# Mutating a nanobody against the sidC carrier domain

The target is the carrier domain of the nonribosomal peptide synthetase sidC from Aspergillus fumigatus.

Target sequence: EKALELRTLVLDLVAQTTGQDISVIKPNTSLYTLGLDSLGSMQFLQKLRDKSLHNLSVGDVLQSNTVNGLLTLILNGK

Starting nanobody, numbered sequentially rather than by an antibody scheme: QVQLQESGGGLVQAGSSLRLACAATGSLSSMSAVGWYRQAPGKQRGMVAIIIGGFSPDYADSVKGRFTISRDNAKNTVYLQMNSLKPEDTATYYCHARRLTVTADSYEFTHYWGQGTQVTVSS

The two are predicted to dock like this:
């Protein structure tokens, strides 16, 4: 359930920063296709930091490639 | 099944405050997210404020510092305190709850919506 809460948070934050409907997001959805660019990644990371989740760079986010890649990075990276 | 009912909307002058309430049948504390959305005529429905899991709330930029979402689990109710209202805040406000289920490489969302309450802010 902790992992499910984090998963939900990441999906919501991606939807918020890209303007996409959360229901269209799938595990293999490309972050590029969603429109998550450098500015969006900075906004995404700020929202994570506001919740005391930190220590990722914009580069880390952009290099994750897919939604599942980003989730794996966050869930495993602490 | 969860049913949501909003109350507290109305017609007010700019600068006024309103408090919306959303009463639920069924446990809101078991939802992945609960929140408020709004839709003005001719616009898409958009997030206003949301509580995701046990994390601190998120707000649309246009309402930050003016609106506050809160939850009273004992009353199974979610509130939206709206201060310093502007004509741009005029919209139908919808209570929303959502459950996430992860299935075979997919995210499945079950959405629950209230019927909406009208907030009209005159200049």
């Amino acid at each position: 359930e902790k992992a499910l809460e984090l998963r939900t948070l990441v999906l919501d934050l991606v939807a918020q920063t890209t303007g996409q409907d959360i229901s269209v997001i799938k595990p293999n959805t490309s972050l590029y296709t969603l429109g998550l660019d450098s500015l969006g990644s900075m906004q995404f990371l700020q929202k994570l930091r506001d919740k005391s989740l930190h220590n990722l760079s914009v580069g880390d986010v952009l290099q994750s490639n897919t939604v599942n890649g980003l989730l794996t990075l966050i869930l495993n990276g602490k | 099944q969860v049913q949501l009912q909003e109350s507290g909307g109305g017609l007010v002058q700019a600068g006024s405050s309103l408090r919306l309430a959303c009463a639920a049948t069924g446990s809101l504390s078991s939802m992945s997210a609960v929140g408020w959305y709004r839709q003005a005529p001719g616009k898409q429905r958009g997030m206003v404020a949301i509580i995701i899991g046990g994390f601190s709330p998120d707000y649309a930029d246009s309402v930050k510092g003016r609106f506050t979402i809160s939850r009273d689990n004992a009353k199974n109710t979610v509130y939206l305190q709206m201060n310093s209202l502007k004509p741009e805040d005029t919209a139908t406000y919808y209570c929303h709850a959502r459950r996430l289920t992860v299935t075979a490489d997919s995210y499945e969302f079950t959405h629950y919506w209230g019927q909406g309450t009208q907030v009209t802010v005159s200049s």

Every structure and binding outcome here is computed, not measured.

## S32N

Ser32, in the nanobody's CDR1 loop, rests against target Thr8. What does asparagine do there?

Predicted binding is about the same. Asn32 keeps that contact and adds none, so the starting nanobody remains the parent sequence, the one each new variant is built from and compared with.

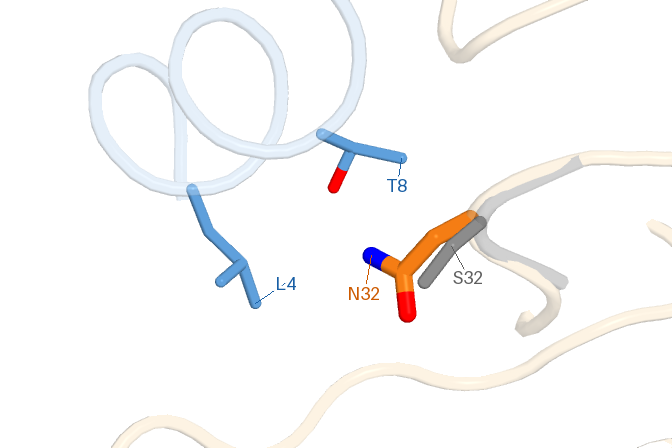
S32N near target Leu4 and Thr8, with the old side chain gray, the new one orange and the target's residues blue. Dashes in these pictures mark polar contacts in a single prediction; some don't hold up in repeat predictions, and the text doesn't count them.

## S56K and Y107M

Ser56 in CDR2 makes a backbone hydrogen bond to target Lys51, while Tyr107 in CDR3 nestles among target Leu11, Ile25, Lys26, Pro27, Val67 and Leu71. How do lysine and methionine compare?

The variant is predicted to bind worse. Lys56 keeps the bond, but Met107 reaches only target Arg7, Pro27 and Leu71, and CDR3 loses touch with target Ser23. A flexible chain probably fills this greasy pocket less well than a ring, though neither mutation is tested alone.

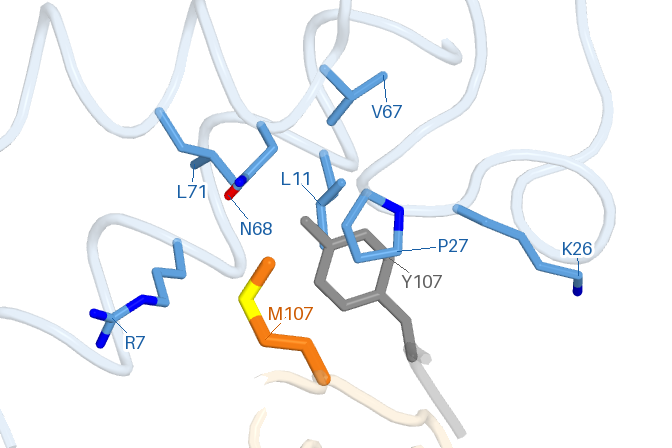
Y107M with target Arg7, Leu11, Pro27 and Leu71.

## F55Y

Phe55 in CDR2 lies against target Glu5, Leu6, Leu9, Lys51 and Leu53. Does adding a hydroxyl matter?

Predicted binding hardly moves, and the parent sequence stays. Tyr55 has the same neighbors, suggesting that the shared ring does the work.

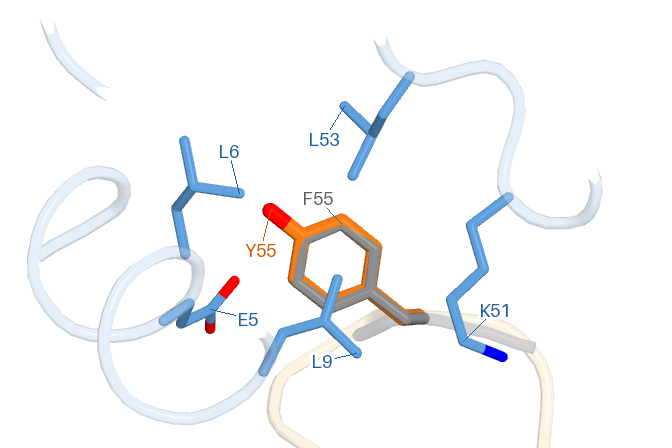
F55Y with target Leu6, Leu9 and Leu53.

## I52V

Ile52 in CDR2 touches Thr8, Leu9 and Asp12 on a target helix. What if it is one carbon smaller?

No real change is predicted, and the mutation is set aside. Valine reaches the same residues, so that carbon seems dispensable.

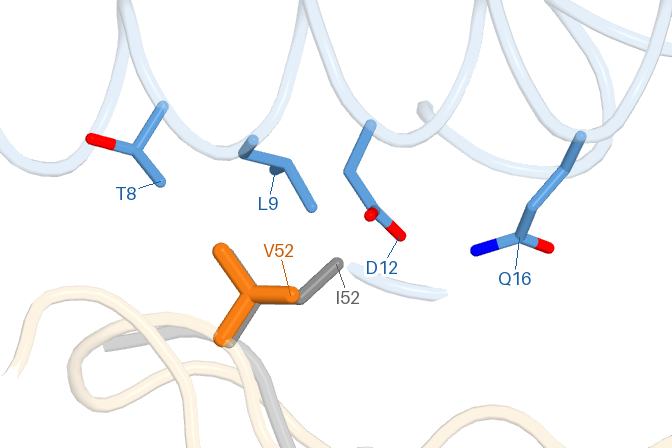
I52V beside target Thr8, Leu9 and Asp12.

## D58Q

Asp58 in CDR2 forms a salt bridge with target Lys51 and a hydrogen bond with target Gln16. How does neutral glutamine fare?

The mutation is expected to hurt. Gln58 hydrogen-bonds to target Asp12 instead and still touches Lys51, but the salt bridge is gone. Losing that charge pairing is a likely cause.

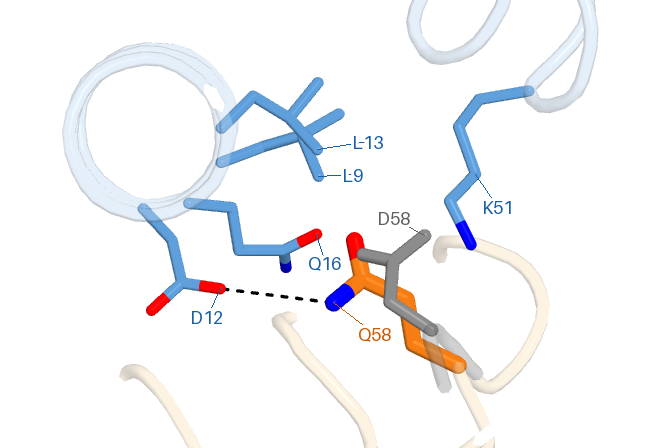
D58Q with target Asp12, Gln16 and Lys51.

## P57F, Y107Q and H111L

Pro57 in CDR2 grazes target Lys51. In CDR3, Tyr107 fills its pocket and His111 hydrogen-bonds to target Ser23. What happens when all three change?

The result is a large predicted loss, with no reliable bound structure to inspect. Polar glutamine may suit the pocket poorly, leucine's side chain cannot hydrogen-bond, and removing proline may loosen CDR2, but the effects cannot be separated.

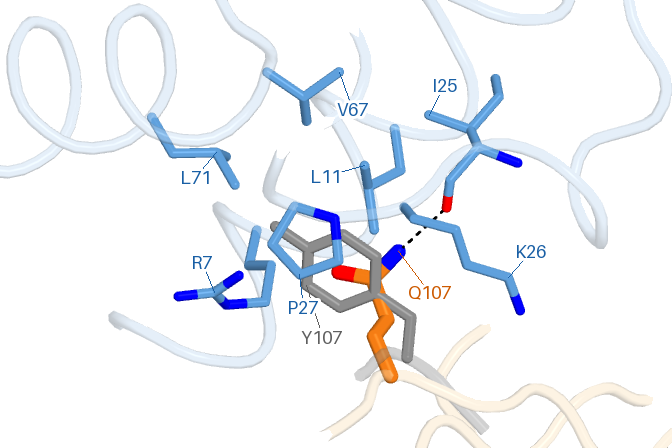
Y107Q with target Leu11, Ile25, Val67 and Leu71.

## I52K

The nanobody's Ile52 touches acidic Asp12 on the target, as well as Thr8 and Leu9. What does a positive charge do here?

Lysine is predicted to diminish binding sharply, and the nanobody can no longer be placed with confidence. Since valine is tolerated, the site probably needs something compact and nonpolar. Burying a long, charged chain may cost more than a nearby acid repays.

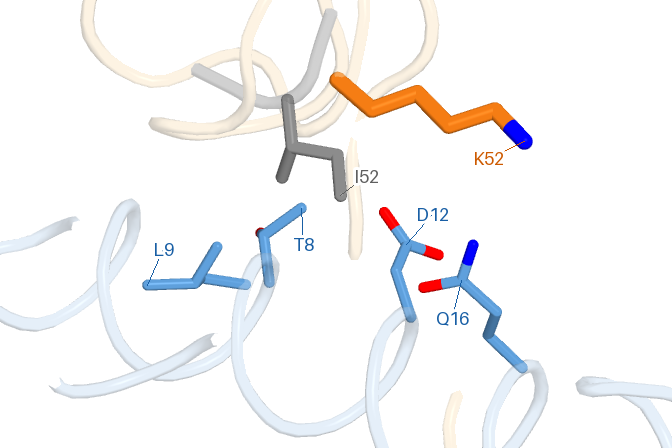
I52K beside target Thr8, Leu9 and Asp12.

## F55L

The nanobody's Phe55 covers target Leu6, Leu9 and Leu53. How does leucine, hydrophobic but ringless, compare?

It is predicted to bind worse. Leu55 retains target Glu5, Leu9 and Lys51 but misses Leu6 and Leu53. With tyrosine tolerated, this suggests that spanning the patch takes a broad aromatic ring.

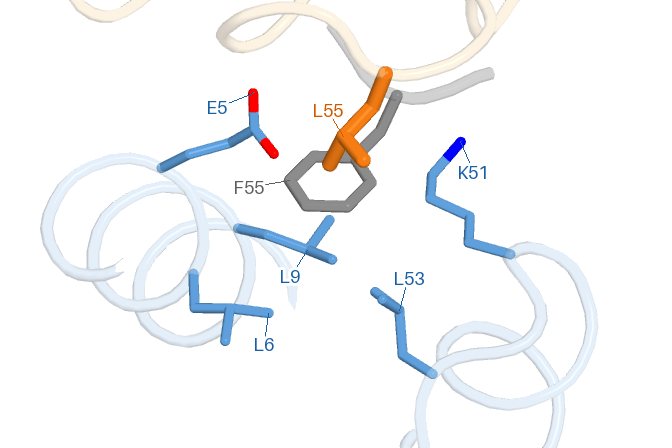
F55L with target Leu6, Leu9 and Leu53.

## G54D, S106D and Y107F

Gly54 in CDR2 and Ser106 in CDR3 only brush target Glu5 and Pro27, respectively, while Tyr107 occupies its pocket. What comes of adding two acids and removing the tyrosine's hydroxyl?

Together they give a predicted gain, and this variant becomes the parent sequence. Asp54 forms a salt bridge with target Lys2, Asp106 forms one with target Lys26, and Phe107 keeps the pocket contacts. The new charge pairs plausibly contribute, as may the greasier ring, but no single mutation can take the credit.

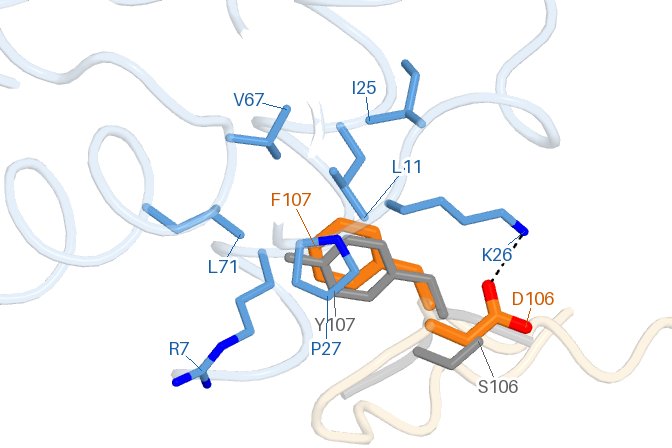
Y107F and S106D with target Leu11, Lys26, Pro27 and Leu71.

## I52V and L100N

Ile52 still meets target Thr8, Leu9 and Asp12, and Leu100 in CDR3 leans on target Leu4, Arg7 and Leu11. What do valine and asparagine do together?

The pair is predicted to boost binding, and both join the parent sequence. Val52 keeps its neighbors, while Asn100 trades packing for a hydrogen bond to target Thr8, which the nanobody's Ser32 releases. Because I52V was neutral earlier, asparagine is the likelier contributor, although it is never tested alone.

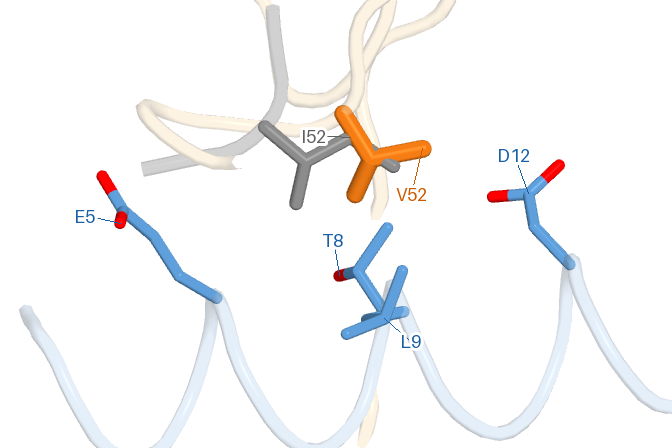
I52V with target Glu5, Thr8, Leu9 and Asp12.

## S56R, D58E and F109N

The nanobody's Ser56 and Asp58 both engage target Lys51, and Phe109 in CDR3 covers target Leu11, Ile22 and Ser23. What if the first two grow and the third turns polar?

This variant is predicted to bind far worse. Arg56 bonds to the backbone of target Asp50, and Glu58 pairs with target Lys47 and Lys51, but Asn109 scarcely reaches the target. Nanobody Val52 and Val102 also lose contacts. Extra charge pairing apparently cannot make up for lost packing, though any of the mutations could share the blame.

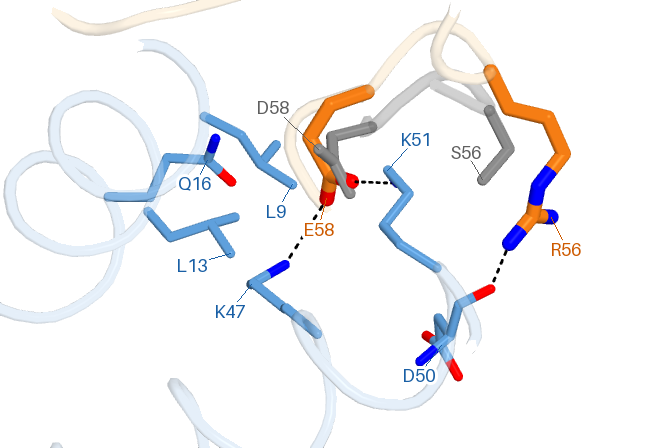
D58E and S56R with target Gln16, Lys47, Asp50 and Lys51.

## S32N in the current parent sequence

The nanobody's Ser32 now only skims target Thr8. What does asparagine do in this setting?

This time it is expected to help, and it is carried forward. Asn32 makes only glancing contact with target Leu4 and Thr8, so the contacts do not explain the gain. A mutation's predicted effect can depend on the sequence around it.

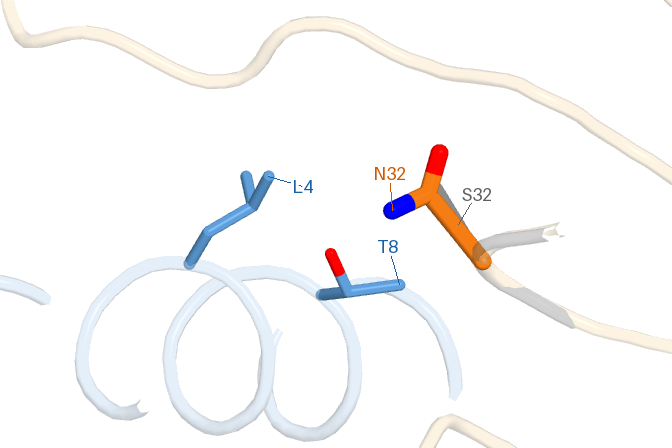
S32N near target Leu4 and Thr8.

## F55Y, V102L and F109Y

Val102 in CDR3 touches target Leu4, Arg7 and Leu11, with a backbone hydrogen bond to Arg7. The nanobody's Phe55 and Phe109 cover the patches around target Leu9 and Ile22. Does enlarging each a little matter?

Predicted binding stays level, and the parent sequence stands. All three keep their contacts, and Tyr109 adds a hydrogen bond to the backbone of target Ile25. Nanobody Phe107 loses its contact with Ile25, perhaps offsetting that addition.

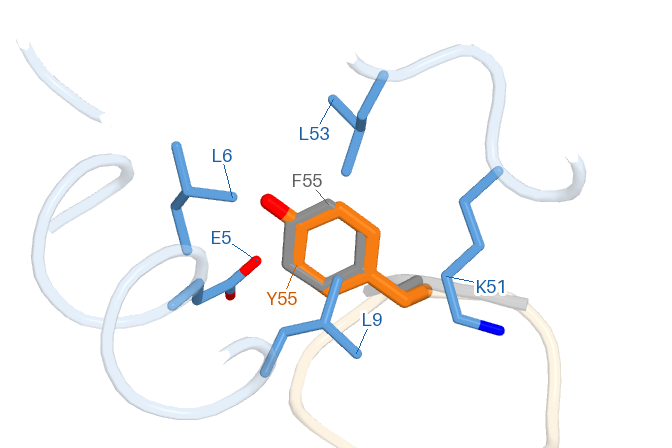
F55Y with target Glu5, Leu6, Leu9 and Leu53.

## A33V, V102L and F109Y

Ala33 in CDR1 has no stable target contact, while nanobody Val102 and Phe109 both touch target Leu11. What if A33V accompanies the two CDR3 mutations?

The prediction is essentially unchanged, so none is kept. Leu102 and Tyr109 behave as before, and Val33 only grazes target Thr8 and Asp12, probably too lightly to matter.

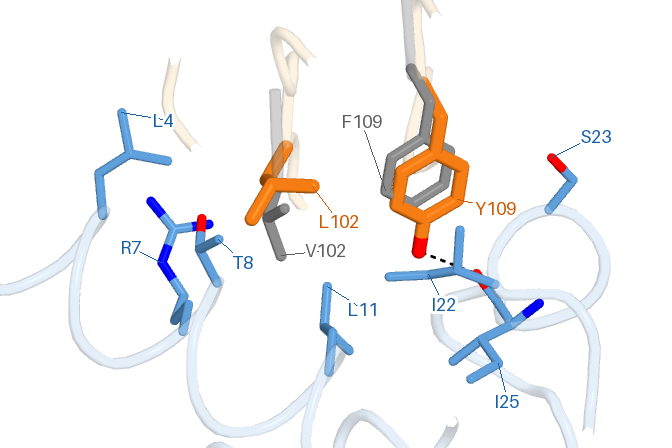
V102L and F109Y with target Arg7, Leu11, Ile22 and Ile25.

## D54Y and V102W

The nanobody's Asp54 now sits near the like charge of target Glu5, without its earlier salt bridge. Val102 holds its backbone bond to target Arg7. How do large aromatics fare at these positions?

They bring a large predicted loss. Tyr54 rests against Glu5, and Trp102 touches target Leu4, Arg7, Thr8 and Leu11, but the backbone bond disappears. Bulky tryptophan may push the loop out of place, though the tyrosine could also be responsible.

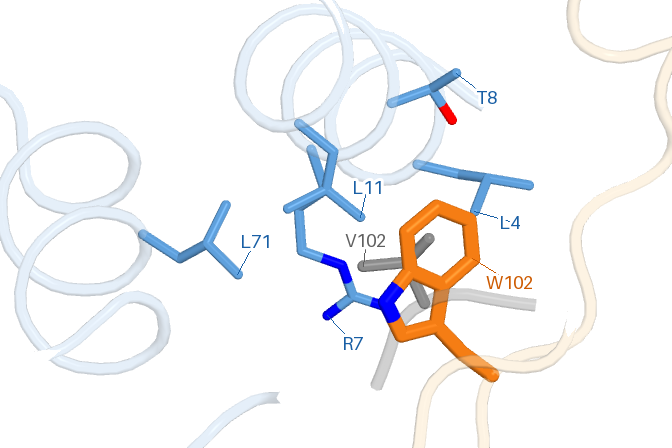
V102W with target Leu4, Arg7, Thr8 and Leu11.

## F55Y in the current parent sequence

The nanobody's Phe55 still spans target Leu6, Leu9 and Leu53. What does tyrosine alone do now?

Again there is no appreciable predicted effect, and phenylalanine stays. The contacts are the same, and the hydroxyl appears to find no partner.

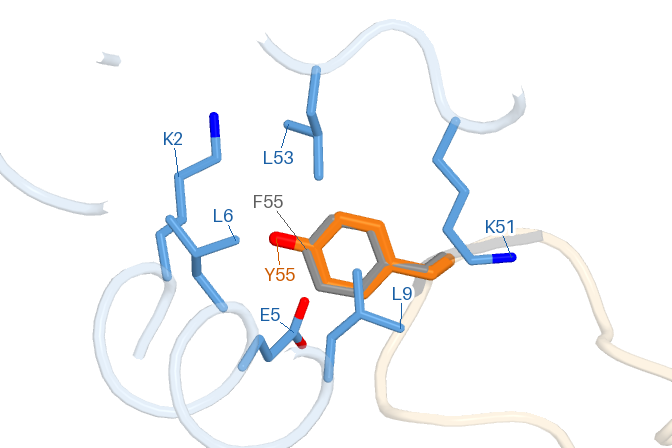
F55Y with target Lys2, Leu6, Leu9 and Leu53.

## V102L

The nanobody's Val102 lies along target Leu4, Arg7 and Leu11. What does leucine do by itself?

It is predicted to bind about as well and is not adopted. Leu102 preserves those contacts and the backbone bond, so an extra carbon seems to fit. Nanobody Asp106 regains its lapsed salt bridge with target Lys26, without evident benefit.

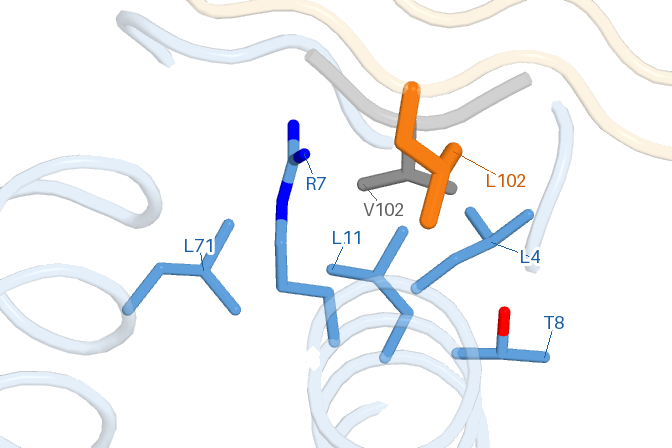
V102L beside target Leu4, Arg7 and Leu11.

## V102L and F109Y

The nanobody's Val102 and Phe109 share target Leu11, with Phe109 extending to target Ile22 and Ser23. What do these two mutations do without a third?

Predicted binding holds steady, and the parent sequence is retained. Tyr109 again bonds to the backbone of target Ile25, while nanobody Phe107 exchanges its Ile25 contact for a backbone bond to target Lys26. New hydrogen bonds may gain little when they replace bonds to water.

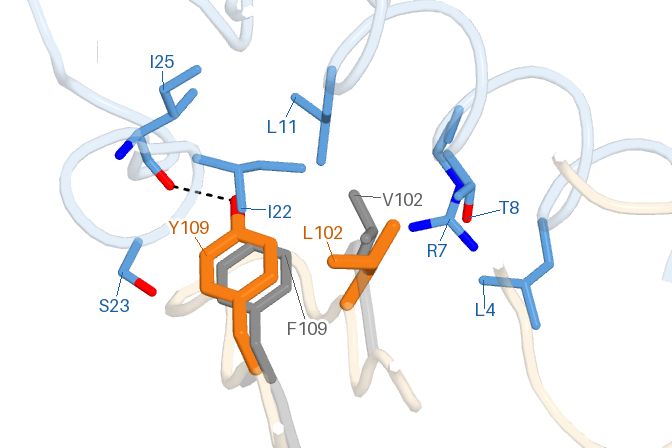
V102L and F109Y with target Leu11, Ile22, Ser23 and Ile25.

## What this target wants

The best design carries S32N, I52V, G54D, L100N, S106D and Y107F. It is predicted to bind far better than the starting nanobody, with a confidently modelled interface.

Final sequence: QVQLQESGGGLVQAGSSLRLACAATGSLSSMNAVGWYRQAPGKQRGMVAIIVGDFSPDYADSVKGRFTISRDNAKNTVYLQMNSLKPEDTATYYCHARRNTVTADDFEFTHYWGQGTQVTVSS

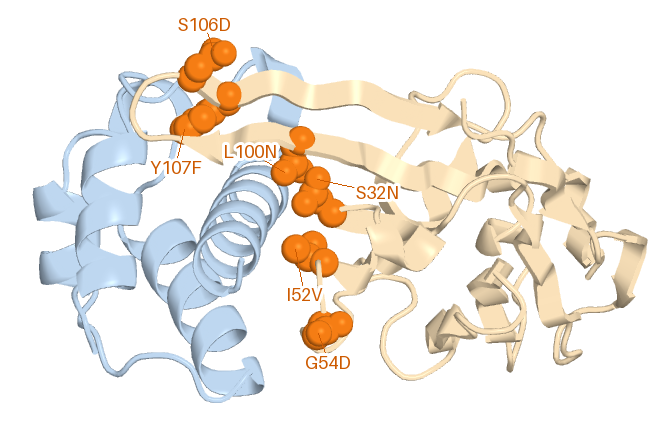
The final complex, with the target pale blue, the nanobody pale orange and its mutated side chains shown as orange spheres.

The predictions favor aromatic rings at nanobody positions 55, 107 and 109, covering the target's hydrophobic patches, with the cleanest evidence at 55. They also favor modest aliphatic side chains against the target's first helix: valine or isoleucine at 52, and valine or leucine at 102.

Around this core, the modelled interface pairs nanobody Asp58 with target Lys51 and nanobody Arg98 with target Asp12. Ser56, Asn100 and His111 hydrogen-bond to target Lys51, Thr8 and Ser23, respectively. Asparagine at nanobody position 32 is favored only in the later sequence, and the acids at 54 and 106 arrive in a favorable combination, although their salt bridges do not persist.

The predictions argue against lysine at 52, losing the ring at 55 and neutralizing 58. With less certainty, because other mutations came along, they also discourage tryptophan at 102 and removing the rings at 107 or 109.